# Nanobody design against a Planctomycetota CBS domain-containing protein

The target is a CBS domain-containing protein from Planctomycetota.

Target sequence: MRKTIAELMSVDFVTVTARMSLEEALILLLESDATELCVVDGQDRFEGIVTDYDLLKSHLNLNGQLASHAVGSIISRAVTVLPANAFIEQAIPLFRDGSCSRAYVCRDGRLLGRISRSNVLSHLSGRDRVVETPPAVRSVRTTLSTGHSATIDTREATPPAPLFMATPTVSVLGSLCVERS

Starting nanobody, numbered sequentially rather than by an antibody scheme: DVQLVESGGGLVQPGGSLRLSCAASGRLFSLTSFGWFRQAPGKAREFVVAINRDGSIYDAVSLEGRFTISRDNAKNTVYLQINSLRPEDTAVYYCASGYTVGSSNLRRPSAYKYWGQGTLVTVSS

The predicted pose of the binder on its target:
Amino acid sequence: MRKTIAELMSVDFVTVTARMSLEEALILLLESDATELCVVDGQDRFEGIVTDYDLLKSHLNLNGQLASHAVGSIISRAVTVLPANAFIEQAIPLFRDGSCSRAYVCRDGRLLGRISRSNVLSHLSGRDRVVETPPAVRSVRTTLSTGHSATIDTREATPPAPLFMATPTVSVLGSLCVERS
Amino acid sequence: DVQLVESGGGLVQPGGSLRLSCAASGRLFSLTSFGWFRQAPGKAREFVVAINRDGSIYDAVSLEGRFTISRDNAKNTVYLQINSLRPEDTAVYYCASGYTVGSSNLRRPSAYKYWGQGTLVTVSS
């Protein structure tokens, strides 16, 4: 049976916002051992990435004066985005020719995960992991305050991600790529 | 690099309450999302509750709101308040931290990079 991109993607990506300083972003990248940061807004909408290369370049150009500059000033927006309900077979050509090492999985513009050649290889070799459907969760009220814990009373049962009846085509996906490996 | 140390576990009576603590090391506590998971003997690890770095909280519906997470940025500590304890709540409770966001991701163990060693909660029956 055909599997979707959402069933194969990795979810351990590291996020920042455009308003965060480059200093905070660098500390986060180093502490997390990431090679890239995913930039999202307050509604988890995907805005692009900042790589370790981008941060290195900024550090050198700014003589280490990163605290007064924001992530938003260096976002790379030339990224490949895949809809979560696309089938894995639709994504394979993207990785085959070596023009793209990673794509970002979104639903309604919200970042859900990342997919790479290794995710595809794990699937093709029969080594993909069985992913249990996580339990339903609800949002609890969050009250914005002076940095103390907050609770917002929003209630949402989160079923498995819905699939659109109209599956996006691969042609929507192939115009941008983050980097060549 | 980041270390998480849980404490506060122990033996409690059914219907009782317990508060677990998770002390987090590292410089980025305010930029971090935290989750509590539990694992009963012979069972898979189960999501309990998570707090996003922006303060949004997501709890497992099956646990009926009996589990409340909070964080204290001044003490770099995350708490789990467990109320109305039942024998089926007996498990090792784990604190986890990471940098991803969103309710669908925060309920997944794979979204968390750092894990504590766990603290045992036993509810006598």

All structures and outcomes here come from computational prediction, and none has been confirmed by experiment.

## CDR2 and the CDR3 tip

The first variant changes the binder from I to T at position 57, N to L at 105 and K to R at 113. Their original partners on the target are V140 for position 57, V11 and L112 for 105, and S32 for 113. The variant ranks level with the starting design, which remains the parent. The pose shifts: the leucine reaches target F13, the arginine adds a hydrogen bond to D12, and the threonine loses backbone pairing with V140. Gains and losses may cancel.

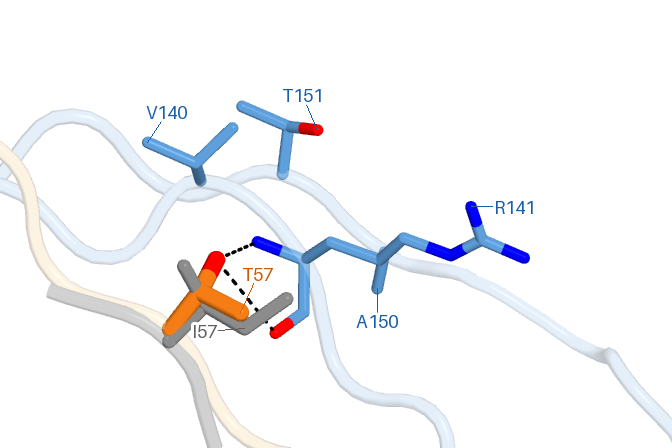
I to T at position 57 near target V140 and R141, with the old side chain gray, the new one orange and target residues blue. Only one of the repeated predictions is pictured each time, with dashes for its possible hydrogen bonds; the description keeps to bonds found in a majority of the models.

Next, I to T at position 57 is made alone, replacing a residue that lies against target V140 and pairs with its backbone. The modelled interaction gets stronger, and this becomes the parent. The backbone bond survives without the side-chain packing, suggesting that a small, β-branched polar residue is enough for this pairing.

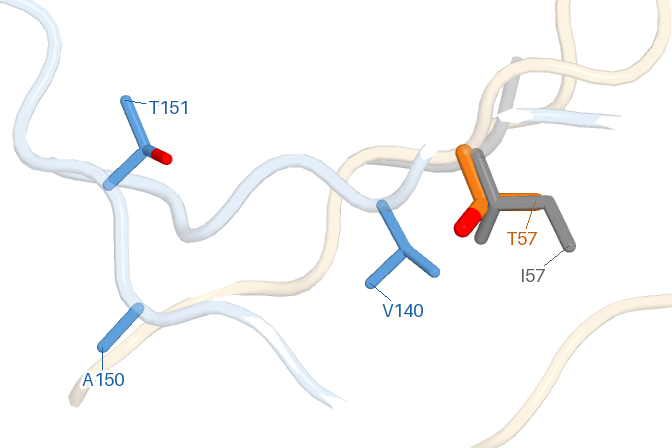
I to T at position 57 beside target V140, A150 and T151.

Another variant combines S to N at position 56, G to V at 102 and S to G at 110. The first two only graze the target, while the serine at 110 hydrogen-bonds to target E132. It ranks worse. The asparagine engages target R141 and T142 and the valine meets F13, V40 and D44, but the E132 bonds vanish and binder R53 loosens from target T15. Those losses may outweigh the new packing.

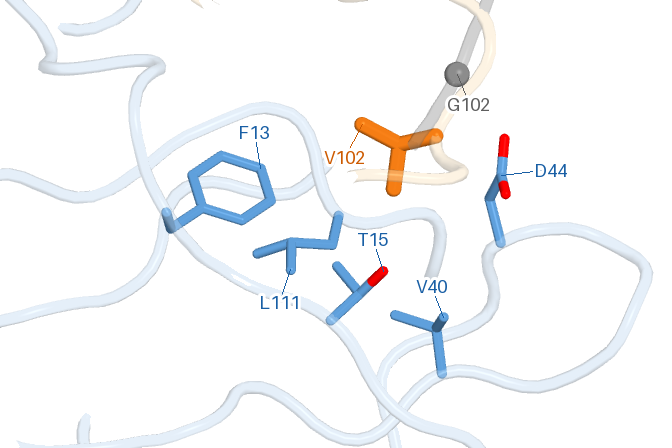
G to V at position 102 among target F13, V40 and D44.

V to I at position 101 enlarges a side chain nestled against target F13, T15 and D44. The result is far inferior by the score. The isoleucine holds no steady contact, and binder R53 loses its hydrogen bonds to target T15. Even one extra carbon appears to disturb the loop's seating.

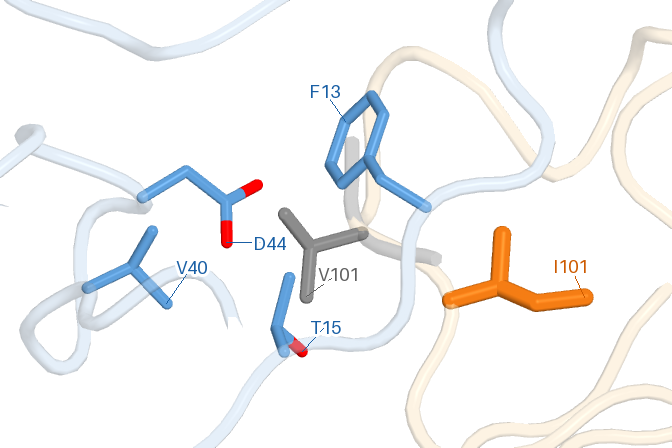
V to I at position 101 near target F13, T15 and D44.

G to R at position 55, Y to H at 58, T to I at 100 and S to D at 104 come together. Position 58 rests on target V137 and S139, and 100 hydrogen-bonds to the backbone of V11 and F13; the others make glancing contact. The combination is computed to be strongly unfavorable. Histidine bonds to target S139, but isoleucine gives up both backbone partners, a plausible cost that this variant cannot isolate.

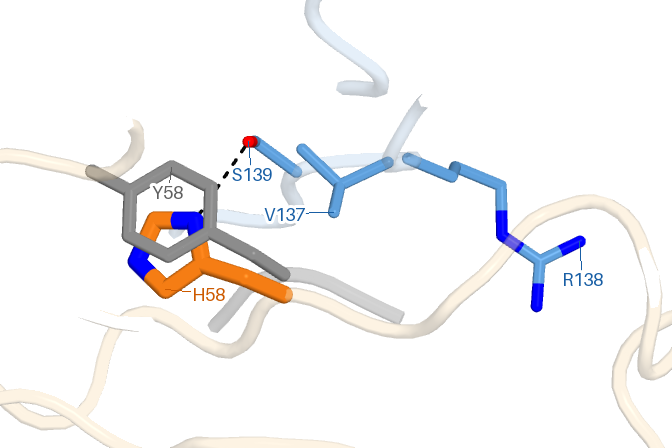
Y to H at position 58 beside target V137 and S139.

On its own, N to L at position 105 removes an amide that touches target V11 and hydrogen-bonds to the L112 backbone. The modelled interaction gets much weaker. Leucine contacts target F13 and L112 but not V11, and the pose moves. Nonpolar packing apparently fails to repay the lost bond in this setting.

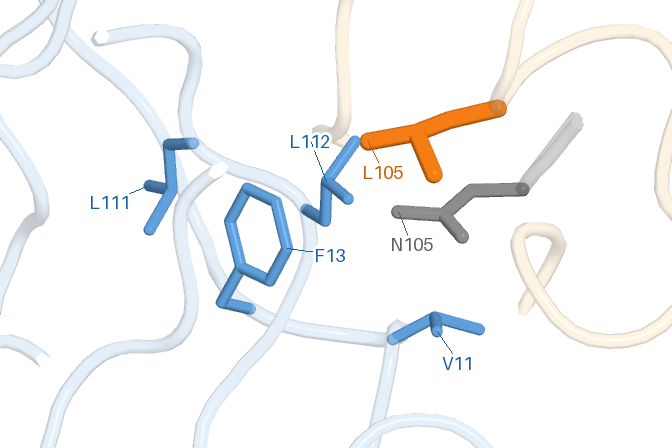
N to L at position 105 among target V11, F13 and L112.

## The far side of CDR3

The next replacements are Y to N at position 58, V to I at 101 and R to L at 108. The old residues contact, respectively, target V137 and S139, the patch around F13 and T15, and E132 and P134. This variant ranks far worse. In a shifted pose, asparagine bonds to target T142, leucine moves to V11, and isoleucine scarcely reaches T15. The change at 101, already harmful alone, could account for the decline.

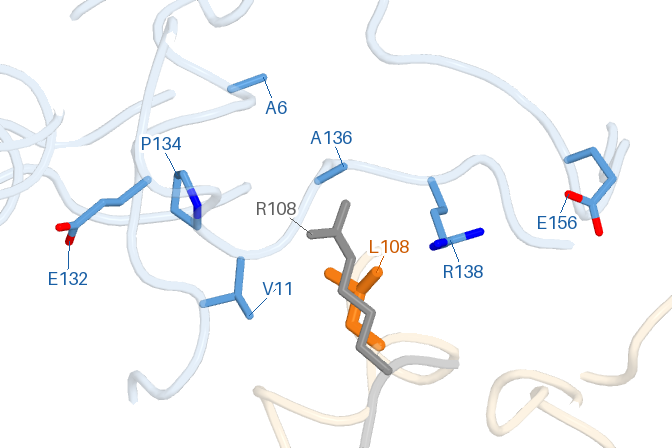
R to L at position 108 near target V11, E132 and P134.

V to H at position 101 and G to H at 102 accompany R to W at 107 and R to V at 108. The first pair sits by target D44 and the arginines by P134, with position 107 also forming salt bridges to D153 and E156. By the score, the variant is much inferior. Tryptophan lies along target E132 to P135 but cannot replace the charge pairing, and histidine at 101 hardly touches T15. Either loss could contribute.

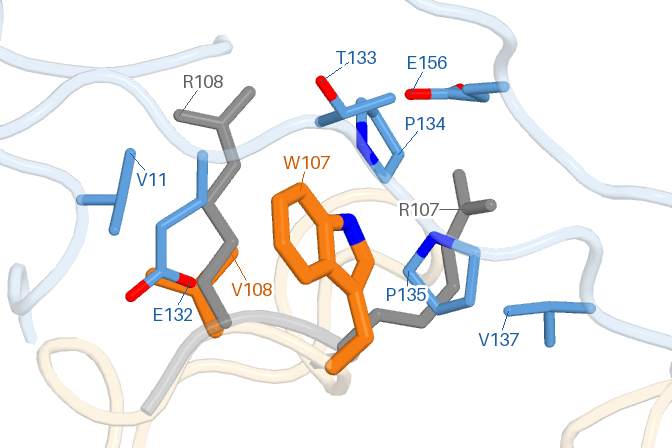
R to W at position 107 and R to V at 108 near target V11, P134 and E156.

## CDR1 and the target helix

L to Y at positions 28 and 31 is combined with G to N at 55. Position 28 contacts target I27 and L28, 31 contacts M20, and 55 brushes T142. The modelled interaction weakens. The tyrosines lie against target E24, I27 and M20, the asparagine adds little, and binder R27 loses its backbone bond to target E31. Larger rings may keep CDR1 from settling against the helix.

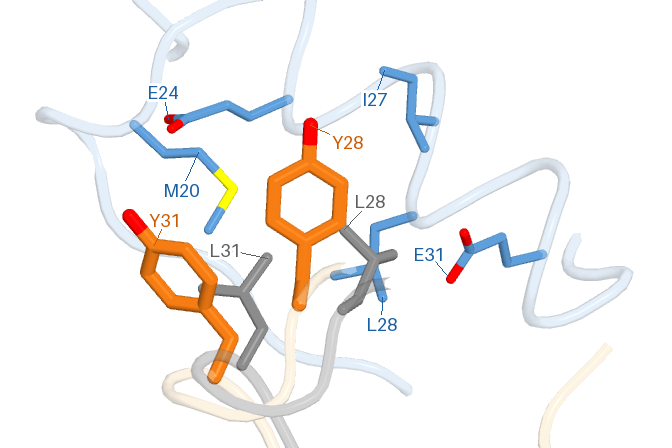
L to Y at positions 28 and 31 beside target M20, E24 and I27.

The following variant carries L to A at position 28, T to R at 32 and S to E at 104. Of the old residues, only the leucine has substantial contact, with target I27 and L28. The set is computed to be favorable and is carried forward. The alanine's backbone bonds to target E31, the arginine forms a salt bridge with E31, and the glutamate pairs with the target's R107 while touching L112. Complementary charges probably help, though no replacement is tested separately.

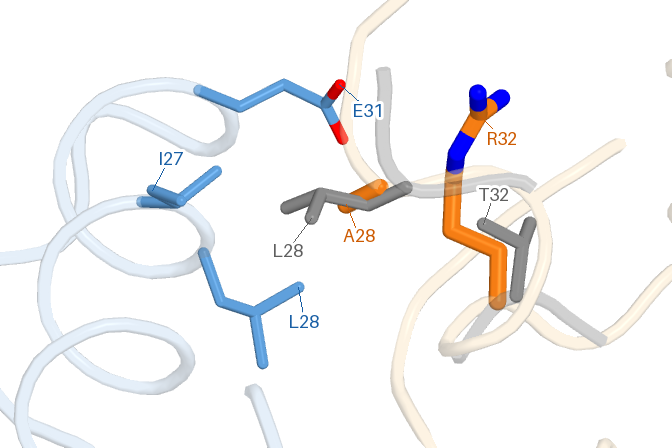
L to A at position 28 and T to R at 32 facing target I27, L28 and E31.

## The CDR3 base and neighboring loops

K to R at position 113 alters a residue that hydrogen-bonds to the backbone of target S32. The ranking is essentially unchanged, so the parent stays. Arginine keeps that bond and adds one to the target D12 backbone, while binder R107 loses its salt bridge with target E156, perhaps an even trade.

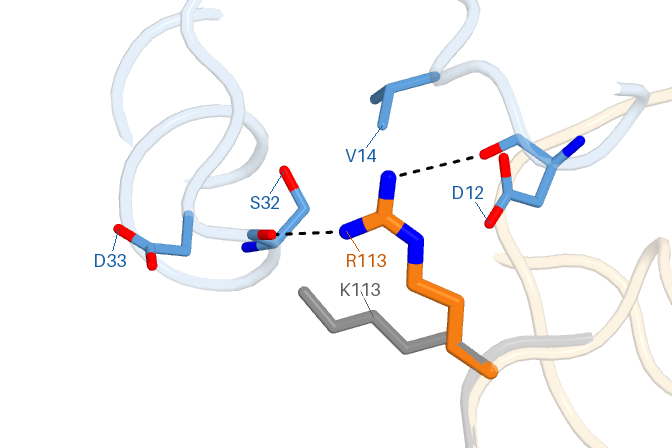
K to R at position 113 near target D12 and S32.

Y to L at position 99 is tried with R to K at 108, A to P at 111 and K to T at 113. The tyrosine contacts target V14, L28 and S32 and hydrogen-bonds to T15 and E31. Position 108 lies along target V131 to P134, 111 skims V11 and D12, and 113 bonds to S32. The modelled interaction falls sharply. Leucine retains the packing without the hydrogen bonds, and threonine loses touch with the target. The thinner polar network is a likely cause.

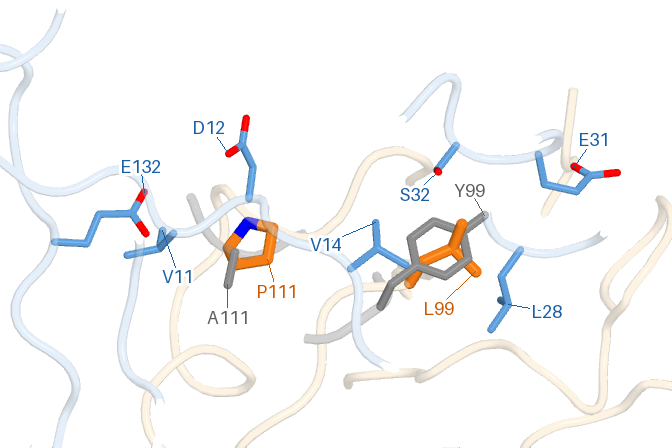
Y to L at position 99 and A to P at 111 near target V11, V14, L28 and S32.

Next come R to S at position 32, T to V at 57, V to Y at 101 and Y to W at 114. Positions 32 and 114 have polar contacts with target E31, 57 bonds to V140, and 101 touches T15 and D44. This ranks well below the parent. The new aromatics find packing partners and valine keeps the backbone pairing, but the salt bridge and the bond from 114 to target E31 disappear. Extra bulk seems a poor substitute.

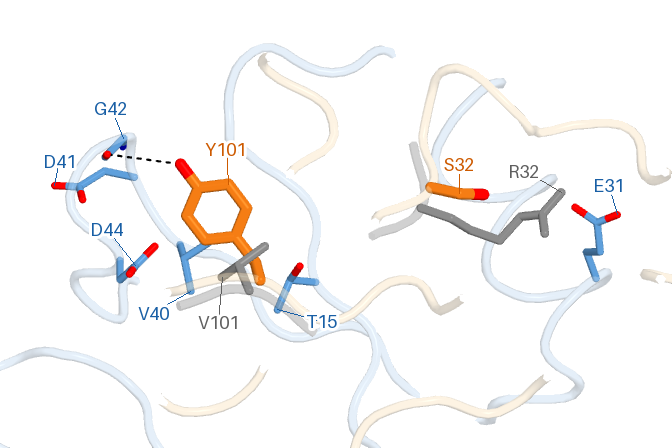
V to Y at position 101 and R to S at 32 with target T15, E31, G42 and D44.

P to T at position 109 replaces a residue that only brushes target E132. The score hardly moves, and the parent is kept. Threonine hydrogen-bonds to target E132, but binder R107 again loses target E156, which may offset the gain.

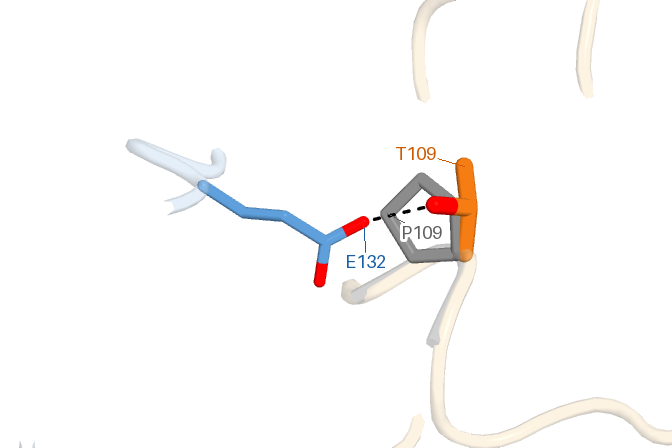
P to T at position 109 beside target E132.

N to T at position 52, G to V at 102, N to L at 105 and K to R at 113 form one variant. Position 52 has no steady partner, 102 grazes target D44, 105 engages V11 and L112, and 113 bonds to S32. It is superior by the score and becomes the parent. Valine and leucine both meet target F13, the leucine also covers V11 and L112, and arginine forms a salt bridge with D12. Threonine remains out of contact, while a shift in pose brings CDR2 to target L144 and S145. On their own in earlier parents, the leucine was unfavorable and the arginine neutral, so the benefit probably depends on context.

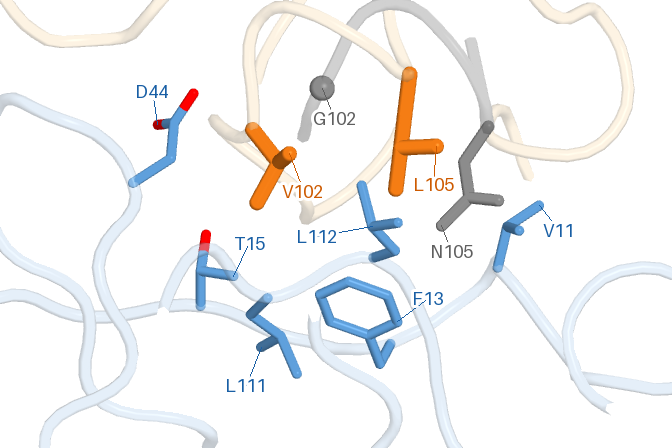
N to L at position 105 and G to V at 102 around target V11, F13, D44 and L112.

A to R at position 111 puts a long, charged side chain where alanine skims target V11 and D12. The replacement is computed to be highly unfavorable. Arginine barely reaches target V11, and the contacts do not explain the drop.

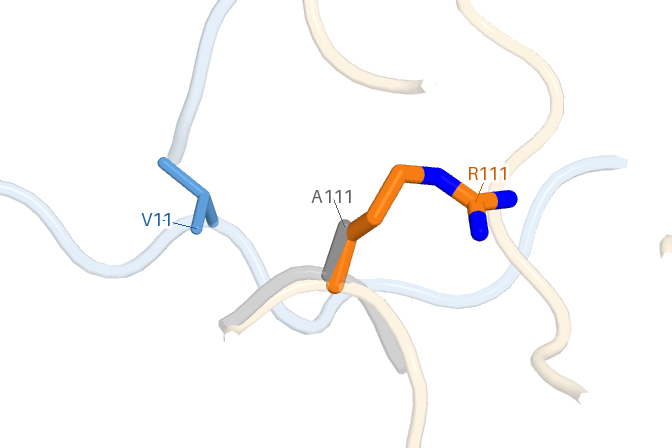
A to R at position 111 near target V11.

A to L at position 28, Y to L at 99 and Y to G at 114 all affect neighbors of target E31. The first two hydrogen-bond to it, with 99 also spanning V14, T15, L28 and S32, while 114 touches it lightly. The modelled interaction is far weaker. Both those bonds to target E31 go, leucine at 99 loses L28 and S32, and glycine makes no contact. Both variants with leucine at 99 fare poorly, suggesting that the tyrosine matters, although neither isolates it.

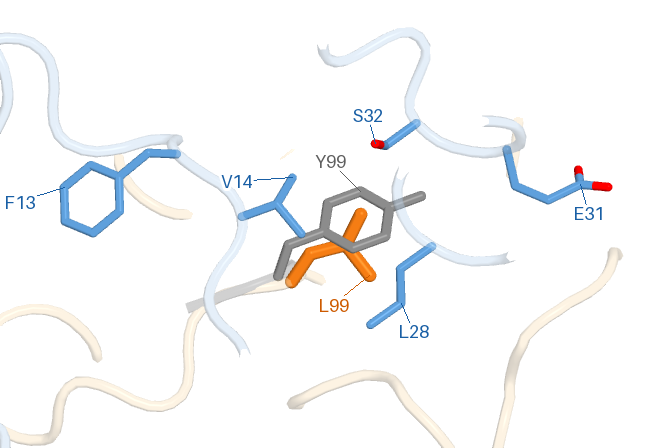
Y to L at position 99 among target V14, L28, E31 and S32.

R to G at position 27, R to Y at 32, S to G at 110 and R to Y at 113 are made together. Position 27 contacts target I27 and E31, 32 and 113 form salt bridges with E31 and D12, and 110 skims V11 and D12. The variant ranks worse. The pose shifts, the glycines contribute little, and the tyrosines offer hydrogen bonds in place of salt bridges. These acidic sites likely prefer positive partners.

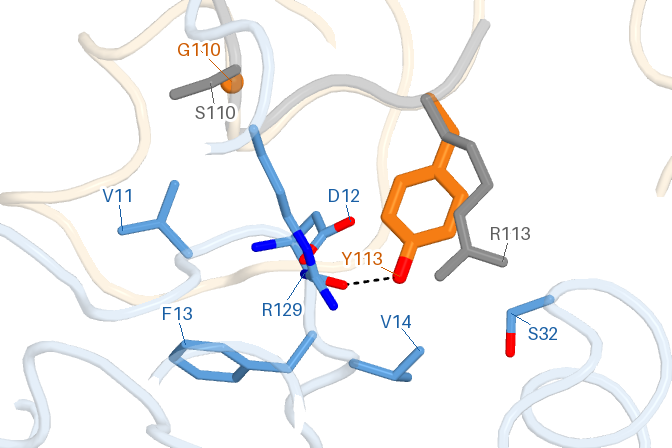
R to Y at position 113 and S to G at 110 near target V11, D12 and S32.

## The interface as a whole

The best design ranks far better than the start and has a confidently predicted interface. It carries A28, R32, T52, T57, V102, E104, L105 and R113 as its binder replacements.

Final sequence: DVQLVESGGGLVQPGGSLRLSCAASGRAFSLRSFGWFRQAPGKAREFVVAITRDGSTYDAVSLEGRFTISRDNAKNTVYLQINSLRPEDTAVYYCASGYTVVSELLRRPSAYRYWGQGTLVTVSS

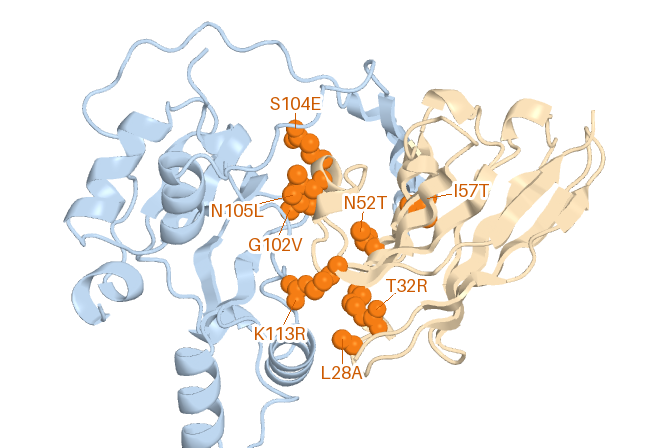
The final complex, with the target pale blue, the binder pale orange and side chains that differ from the start as orange spheres.

The predictions favor polar contacts around target E31, supplied by the binder's backbone at positions 27 and 28, arginine at 32 and tyrosine at 99. That tyrosine also links the helix to target V14 and T15. Glutamate at binder position 104 suits the target's R107, and arginine at 113 suits target D12.

Around target F13, the predictions favor valine at binder positions 101 and 102 and leucine at 105, with the last two supported only in combination. In CDR2, threonine at 57 is favored over isoleucine. Backbone bonds from binder positions 57, 59 and 61 run along target T143, R141 and S139 in the final pose, and aspartate at 59 adds a salt bridge to R141.

The computed results argue against larger side chains at binder position 101, arginine at 111, and leucine at 105 introduced alone. Less directly, they discourage tyrosines at 28 and 31, loss of the tyrosine at 99, and removal of the positive charges facing target E31 and D12.